The starting design was a nanobody against a CRM domain-containing protein from Bacillota.

Target: MLNNQDKKYLRGLAQNLSPLVQIGKSGLSMNVYDTLDTALEAHELVKVNLLKTAPLETREAAIECAANTHAEVVHIVGRTFILYRRSKENKLGLKK

Starting nanobody: EVQLVESGGGVVQPGGSLRLSCAASGFTFSLFIMYWYRQAAGIERELIASIIPNGKTRYVDSVKGRFTISRDNSENTMYLQMNSLRAEDTGLYYCAALDVSGGTLNVDDDYNYWGQGTLVTVSS

Folding the sequences together gives this model.
């Protein structure tokens, strides 16, 4: 579980990320969660964008995606959200 | 050239088993998310099982406990073990692959590669 200092650090790192995953008109599905699981294991910190065609609000998408991938929501801004999940390699090196 | 070739379909009695294979070539198989879809007559294609590069699997409820997806990265092959088959499992079974690139993935518009399908018939 991330503390507030870790969330602040991760938000700083995420400022320069481009969205790696985009969610569109089909909304949330098994495909979305599989794509996120793969991206989180590879990168640990993933920025997600909801296209205007997405049939749900950004906060709802962030909560559902985090639950289904066992990730934590780091930040929500506009139509984007940032997820974090520690990989086996602990690539970002967070401690607690 | 990317190729996905399904095999193992056939006719089976209810309660029977089949094992489908999907042989892949033309891409780095171990980096792709692999899927099984099926399509019954008159119905849209549905995703039934998925397996990501690290081996984690997901299933739709209608096949949980009966179907098992697996992959062998050294053979570039994905499998679907189907047990306790029912008449409603009849359909054309497709394998599909999603390119897990470092670029932006648009889940709606990101393209899966598709096989031609293998027919499974469960006849009473």
């Amino acid at each position: 579980m991330l503390n507030n200092q870790d969330k602040k650090y991760l938000r700083g790192l995420a400022q320069n990320l481009s969205p790696l995953v985009q969610i569109g008109k089909s909304g949330l599905s098994m495909n979305v969660y599989d794509t996120l699981d793969t991206a989180l294991e590879a990168h640990e910190l993933v920025k997600v964008n909801l296209l205007k065609t997405a049939p749900l609000e950004t906060r709802e998408a962030a909560i559902e995606c985090a639950a289904n991938t066992h990730a934590e929501v780091v930040h929500i801004v506009g139509r984007t959200f940032i997820l974090y999940r520690r990989s086996k390699e602990n690539k970002l090196g967070l401690k607690k | 050239e990317v190729q996905l070739v399904e095999s193992g379909g056939g006719v089976v009695q209810p309660g029977g088993s089949l094992r489908l294979s999907c042989a892949a070539s033309g891409f780095t198989f171990s980096l792709f998310i692999m899927y099984w879809y099926r399509q019954a007559a008159g119905i849209e294609r549905e995703l039934i099982a998925s397996i990501i590069p690290n081996g984690k699997t997901r299933y739709v409820d209608s096949v949980k406990g009966r179907f098992t997806i697996s992959r062998d990265n050294s053979e570039n092959t994905m499998y679907l073990q189907m047990n306790s088959l029912r008449a409603e499992d009849t359909g054309l079974y497709y394998c599909a692959a999603l390119d897990v690139s470092g670029g932006t993935l648009n889940v709606d518009d990101d393209y899966n590669y598709w096989g031609q399908g293998t027919l499974v018939t469960v006849s009473s």

Every structure and outcome here came from prediction, and no affinity was measured. Numbering is sequential along each chain, without an antibody scheme.

CDR2 lay against an acidic target helix. Its Ser50 hydrogen-bonded to target Asp34, Ile52 rested on Asp34 and Asp37, and Arg58 formed salt bridges with both. In CDR3, Leu105 and Val107 paired backbone to backbone with the target's Leu20–Gln22 stretch, while Asp108 hydrogen-bonded to its Gly24–Ser26 loop.

## Mutant 1: Asn106→Tyr

With Asn106→Tyr in CDR3, the modelled interface improved. Asparagine had only grazed target Gln22 and Leu51, whereas tyrosine packed against both, probably because its broad ring could span the gap. Thr104 and Asp108 of the binder lost some hydrogen bonding, but this became the running best.

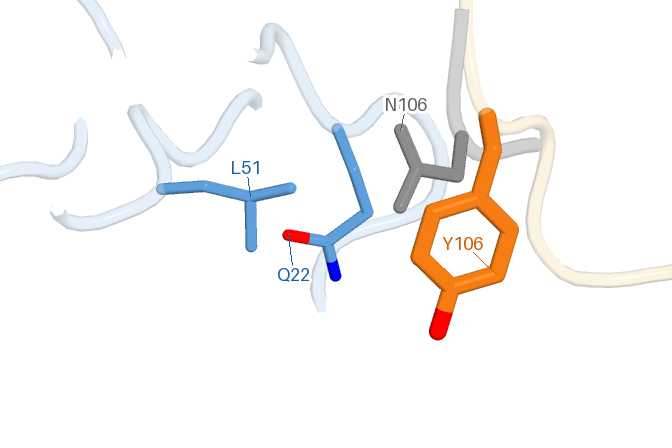
Asn106→Tyr, with the old side chain in gray, the new one in orange, and target Gln22 and Leu51 in blue. Throughout, dashed lines are the polar contacts of just the one model drawn; the text goes by what most predictions agree on, which may be fewer bonds.

## Mutant 2: Tyr59→Phe

Tyr59→Phe in CDR2 left predicted binding essentially unchanged. Either ring merely brushed target Met30, suggesting that the hydroxyl contributed little. The running best kept tyrosine.

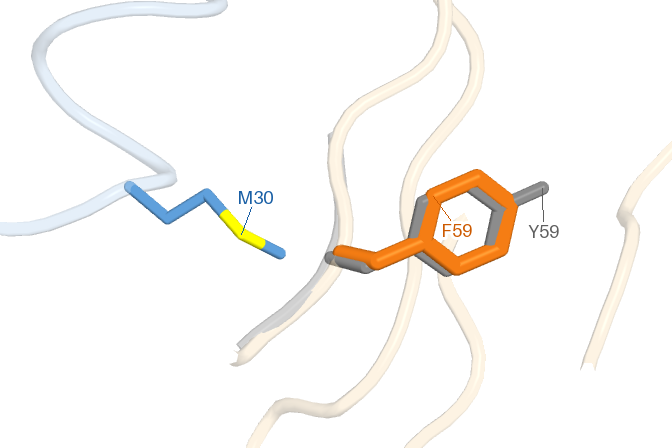
Tyr59→Phe beside target Met30.

## Mutant 3: Ile52→Glu

Predicted binding was weaker after Ile52→Glu in CDR2. Isoleucine had rested on target Asp34. Glutamate reached Asp37 as well, but put its negative charge close to both carboxylates, and repulsion probably outweighed the added contact.

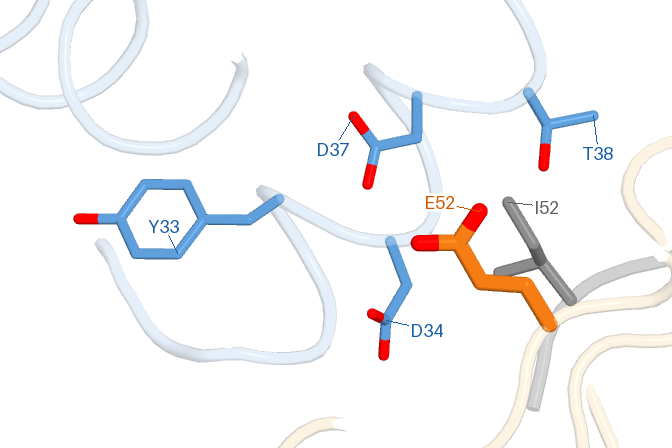
Ile52→Glu with target Asp34 and Asp37.

## Mutant 4: Arg58→His

The CDR2 substitution Arg58→His made predicted binding far weaker. Besides its salt bridges to target Asp34 and Asp37, arginine had lain against Met30 and Tyr33 and hydrogen-bonded to the Asn68 backbone. The mutant could not be placed reliably. Histidine, shorter and mostly neutral, presumably lacked the reach and charge for that role.

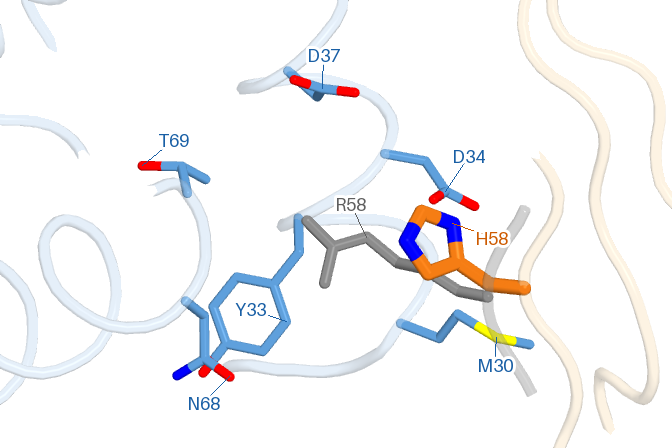
Arg58→His among target Met30, Tyr33, Asp34, Asp37 and Asn68.

## Mutant 5: Ile52→Ser

With Ile52→Ser in CDR2, the modelled interface deteriorated sharply. Packing against target Asp34 disappeared, and serine only skimmed Thr38. Contacts gained by binder Ile33 and Asp108 did not compensate, suggesting that this position needed more bulk.

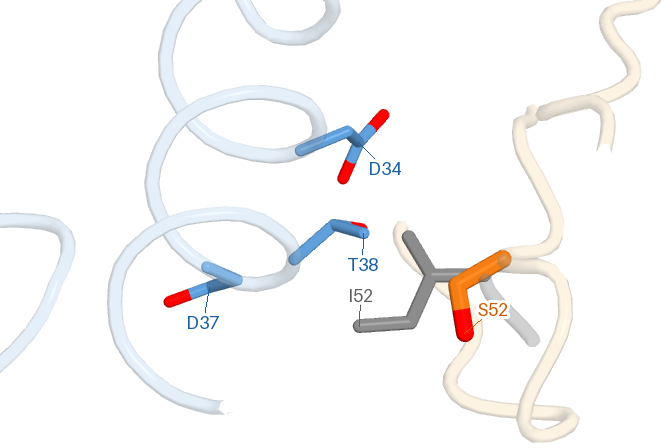
Ile52→Ser near target Asp34, Asp37 and Thr38.

## Mutant 6: Ile52→Thr

Ile52→Thr, at the same position, gave weaker predicted binding. Threonine preserved the contact with target Asp34, but binder Lys56 lost its salt bridge to target Asp37. Branched like isoleucine but smaller and more polar, threonine seemed only a partial replacement.

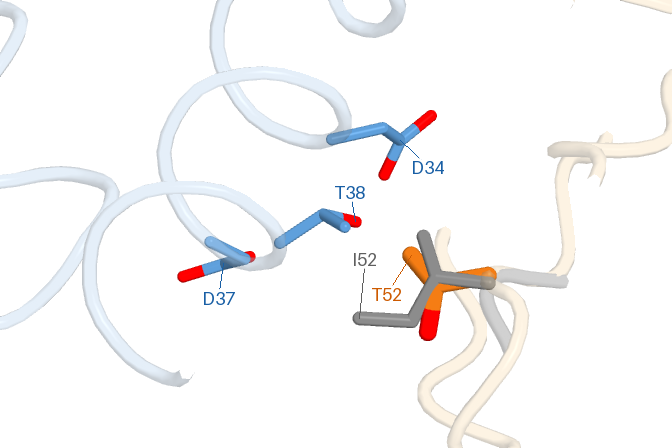
Ile52→Thr alongside target Asp34, Asp37 and Thr38.

## Mutant 7: Ser50→Tyr

Predicted binding was much weaker with Ser50→Tyr in CDR2. Serine had hydrogen-bonded to target Asp34, and the mutant yielded no trustworthy arrangement of the complex. The ring was probably too large for the space serine had occupied.

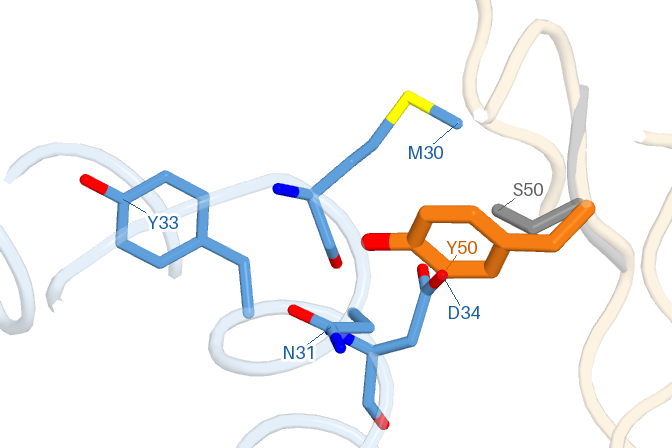
Ser50→Tyr laid onto the earlier design's pose, with target Met30, Asn31, Tyr33 and Asp34.

## Mutant 8: Arg58→Glu

After Arg58→Glu in CDR2, the modelled interface deteriorated severely. No dependable pose remained to inspect, but the charge reversal would be expected to replace attraction to target Asp34 and Asp37 with repulsion.

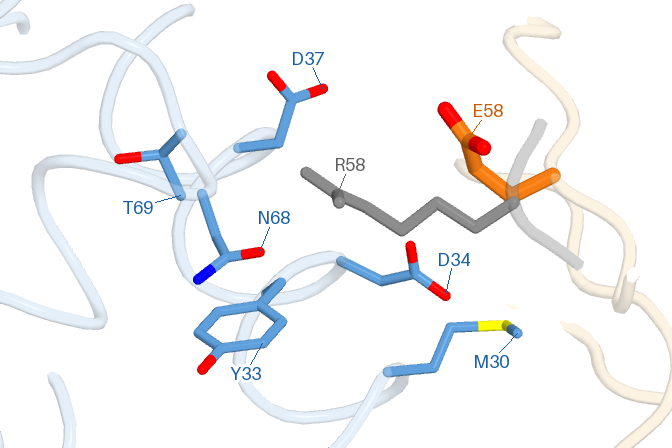
Arg58→Glu with target Met30, Tyr33, Asp34, Asp37 and Asn68.

## Mutant 9: Ile52→Phe

Ile52→Phe in CDR2 left predicted binding far weaker. Isoleucine had fitted against target Asp34, whereas this mutant's placement was uncertain. Hydrophobicity alone was apparently insufficient, and a rigid ring may have crowded the helix.

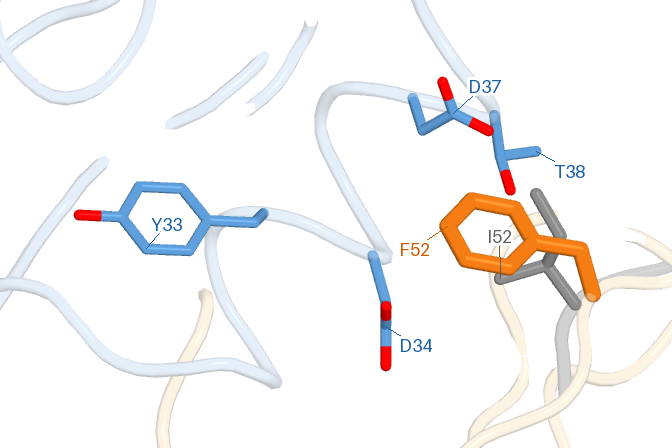
Ile52→Phe near target Tyr33, Asp34, Asp37 and Thr38.

## Mutant 10: Tyr106→Arg

The modelled interface deteriorated with Tyr106→Arg in CDR3. Tyrosine had covered target Gln22 and Leu51, while arginine made only a glancing contact with Gln22. Since asparagine had also made little contact, the site seemed to prefer a broad ring to a polar chain, short or long.

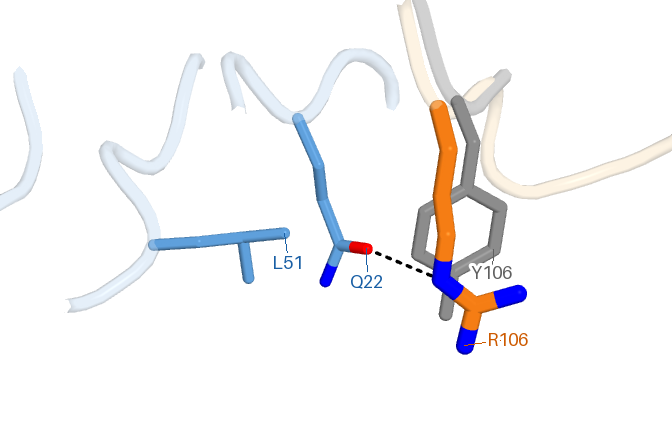
Tyr106→Arg beside target Gln22 and Leu51.

## Mutant 11: Gly103→Asp

Gly103→Asp in CDR3 gave stronger predicted binding and joined Tyr106 in the running best. Glycine had scarcely met target Leu20, and aspartate only brushed Pro19 and Leu20, so direct contacts explained little. Elsewhere, binder Leu105 gained packing against target Leu20, and binder Asp108 gained contact with target Gly24 and a hydrogen bond to the Ser26 backbone. CDR3 may have settled more favorably.

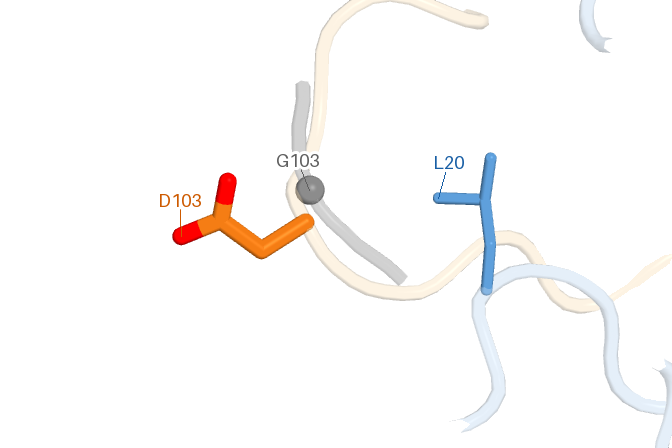
Gly103→Asp near target Leu20.

## Mutant 12: Ser50→Phe

With Ser50→Phe in CDR2, predicted binding was far weaker. The hydroxyl that had bonded to target Asp34 was gone, and the complex could not be modelled with confidence. Tyrosine had fared similarly despite having a hydroxyl, which pointed to a lack of room.

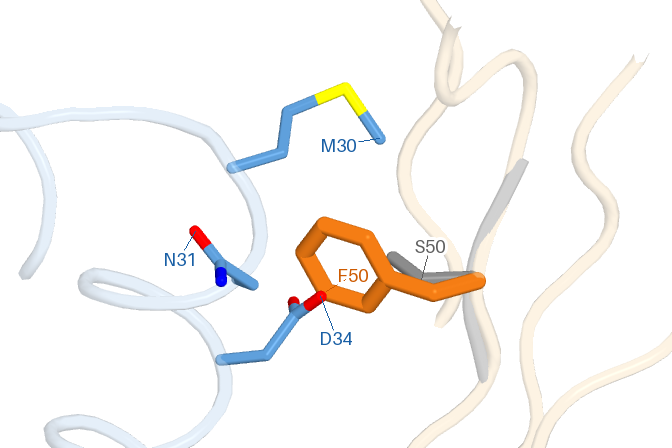
Ser50→Phe overlaid on the earlier design's pose, with target Met30, Asn31 and Asp34.

## Mutant 13: Asp108→Gln

Predicted binding became weaker with Asp108→Gln in CDR3. Aspartate had hydrogen-bonded to the backbone of target Lys25 and Ser26 and to the Ser26 side chain. Glutamine kept only the packing against Gly24. A neutral amide was probably a poorer partner than a carboxylate for this loop's hydrogen-bond donors.

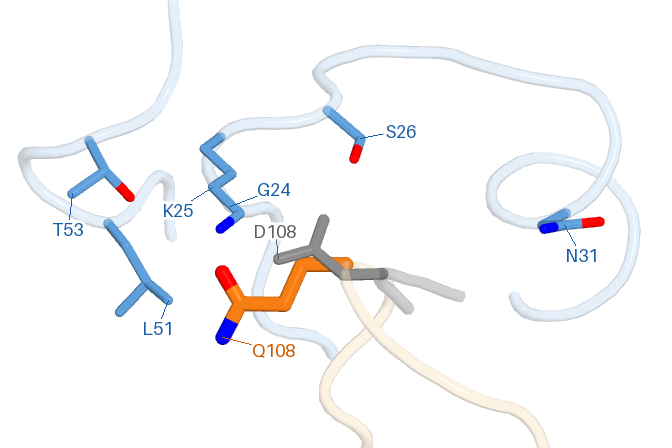
Asp108→Gln at target Gly24, Lys25 and Ser26.

## Mutant 14: Arg58→Ile

Arg58→Ile in CDR2 caused the modelled interface to deteriorate greatly. No reliable pose emerged. Isoleucine's side chain could supply neither the salt bridges to target Asp34 and Asp37 nor the hydrogen bond to Asn68. Together with histidine and glutamate, it suggested a need for a long, positively charged residue.

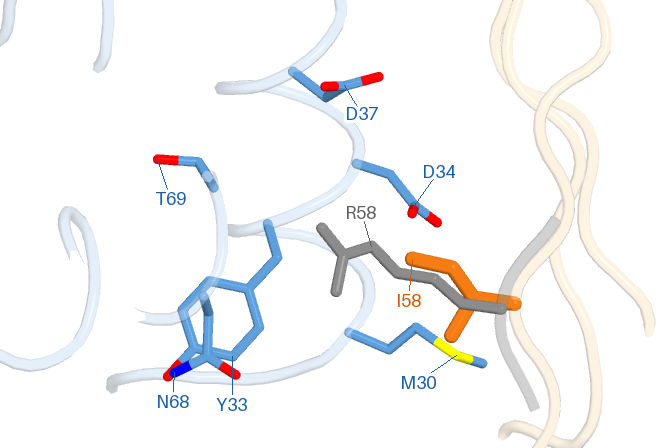
Arg58→Ile among target Met30, Asp34, Asp37 and Asn68.

## Mutant 15: Asp108→Glu

After Asp108→Glu in CDR3, the modelled interface improved, and the substitution was carried forward. Glutamate retained the hydrogen bonds to target Lys25 and Ser26 that the similarly sized glutamine had lost, supporting a role for the charge. The contacts did not explain its advantage over aspartate: packing against target Gly24 was lost, as were some contacts with target Asn31 and the salt bridge from binder Asp110 to Lys25.

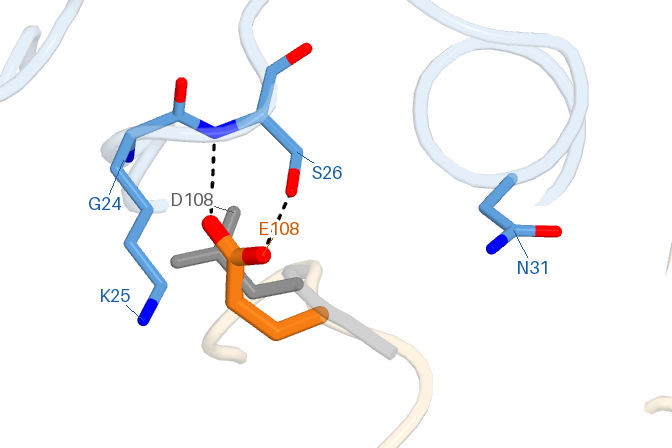
Asp108→Glu with target Gly24, Lys25, Ser26 and Asn31.

## Mutant 16: Asn54→Thr

Predicted binding was stronger with Asn54→Thr in CDR2, which entered the running best. Asparagine had hardly touched target Glu41, whereas threonine sat against it, with no other contacts changing. Its branched shape and methyl group may have fitted this part of the helix more closely.

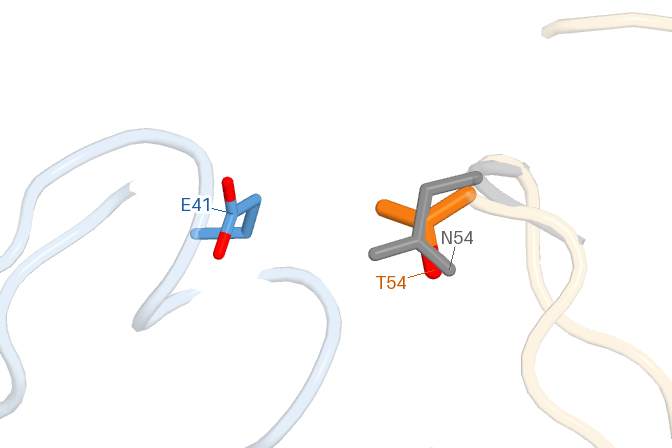
Asn54→Thr beside target Glu41.

## Mutant 17: Glu108→Leu

Glu108→Leu in CDR3 made predicted binding much weaker. Leucine lost the hydrogen bonds to target Lys25 and Ser26 and only grazed Gln22 and Asn31. Binder Leu105 also lost its backbone bond to target Gln22, and framework Tyr37 its hydrogen bond to target Asn31. The carboxylate appeared to help hold the surrounding interface in place.

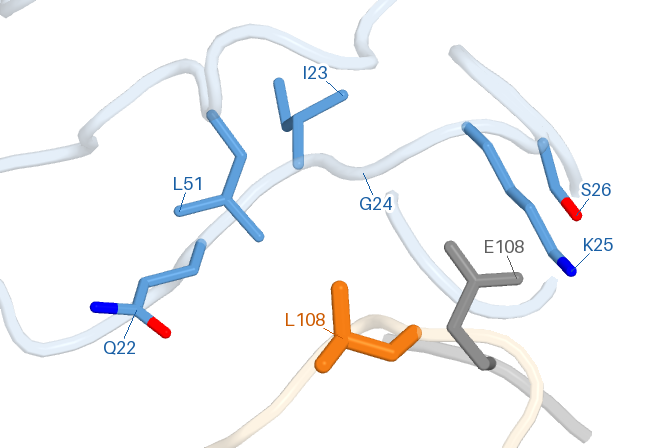
Glu108→Leu near target Gln22, Lys25 and Ser26.

## Mutant 18: Ile52→Thr

When Ile52→Thr was made in CDR2 of the updated running best, the modelled interface deteriorated. Isoleucine had contacted target Asp34 and Asp37 here, but threonine kept only Asp34, and binder Thr54 lost its packing against target Glu41. The preference for isoleucine thus held in both backgrounds.

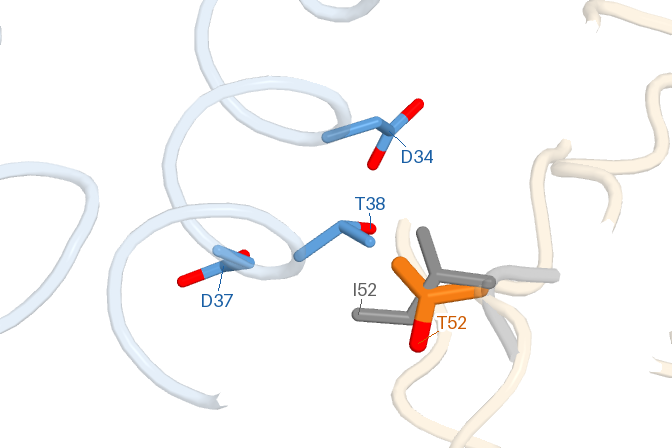
Ile52→Thr with target Asp34, Asp37 and Thr38.

## Mutant 19: Leu105→Tyr

With Leu105→Tyr in CDR3, predicted binding was weaker. Tyrosine kept leucine's backbone bonds to target Leu20 and Gln22 and its packing against Leu20 and Thr35, so the contacts offered no explanation. The larger ring may have fitted less comfortably.

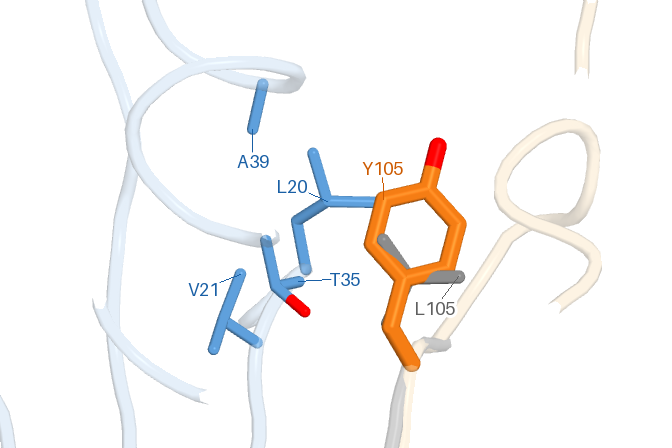
Leu105→Tyr among target Leu20, Val21, Thr35 and Ala39.

## The resulting design

Mutant 16 was the best overall, combining Asn54→Thr, Gly103→Asp, Asn106→Tyr and Asp108→Glu. Its interface was modelled confidently, and its predicted binding was far stronger than the starting design's.

Final nanobody: EVQLVESGGGVVQPGGSLRLSCAASGFTFSLFIMYWYRQAAGIERELIASIIPTGKTRYVDSVKGRFTISRDNSENTMYLQMNSLRAEDTGLYYCAALDVSGDTLYVEDDYNYWGQGTLVTVSS

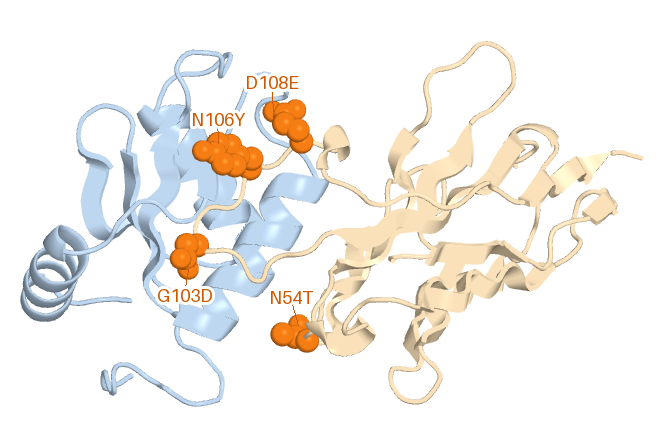
The final complex, with the target in pale blue, the binder in pale orange and side chains that differ from the start as orange spheres.

## What the predictions favored

Against the target's acidic helix, the predictions favored a long, positive arginine at binder position 58, a small hydrogen-bonding serine at 50, a medium-sized, branched hydrophobic isoleucine at 52, and threonine over asparagine at 54. Along the target's strand and adjoining loops, they favored backbone pairing through binder Leu105 and Val107, an aromatic ring at 106, and a carboxylate at 108, preferably glutamate. Aspartate at 103 also helped, perhaps indirectly.

The substitutions to avoid, on these predictions, were acidic residues at 52 or 58, aromatic rings at 50, 52 or 105, smaller polar residues at 52, arginine at 106, and loss of the charge at 58 or 108.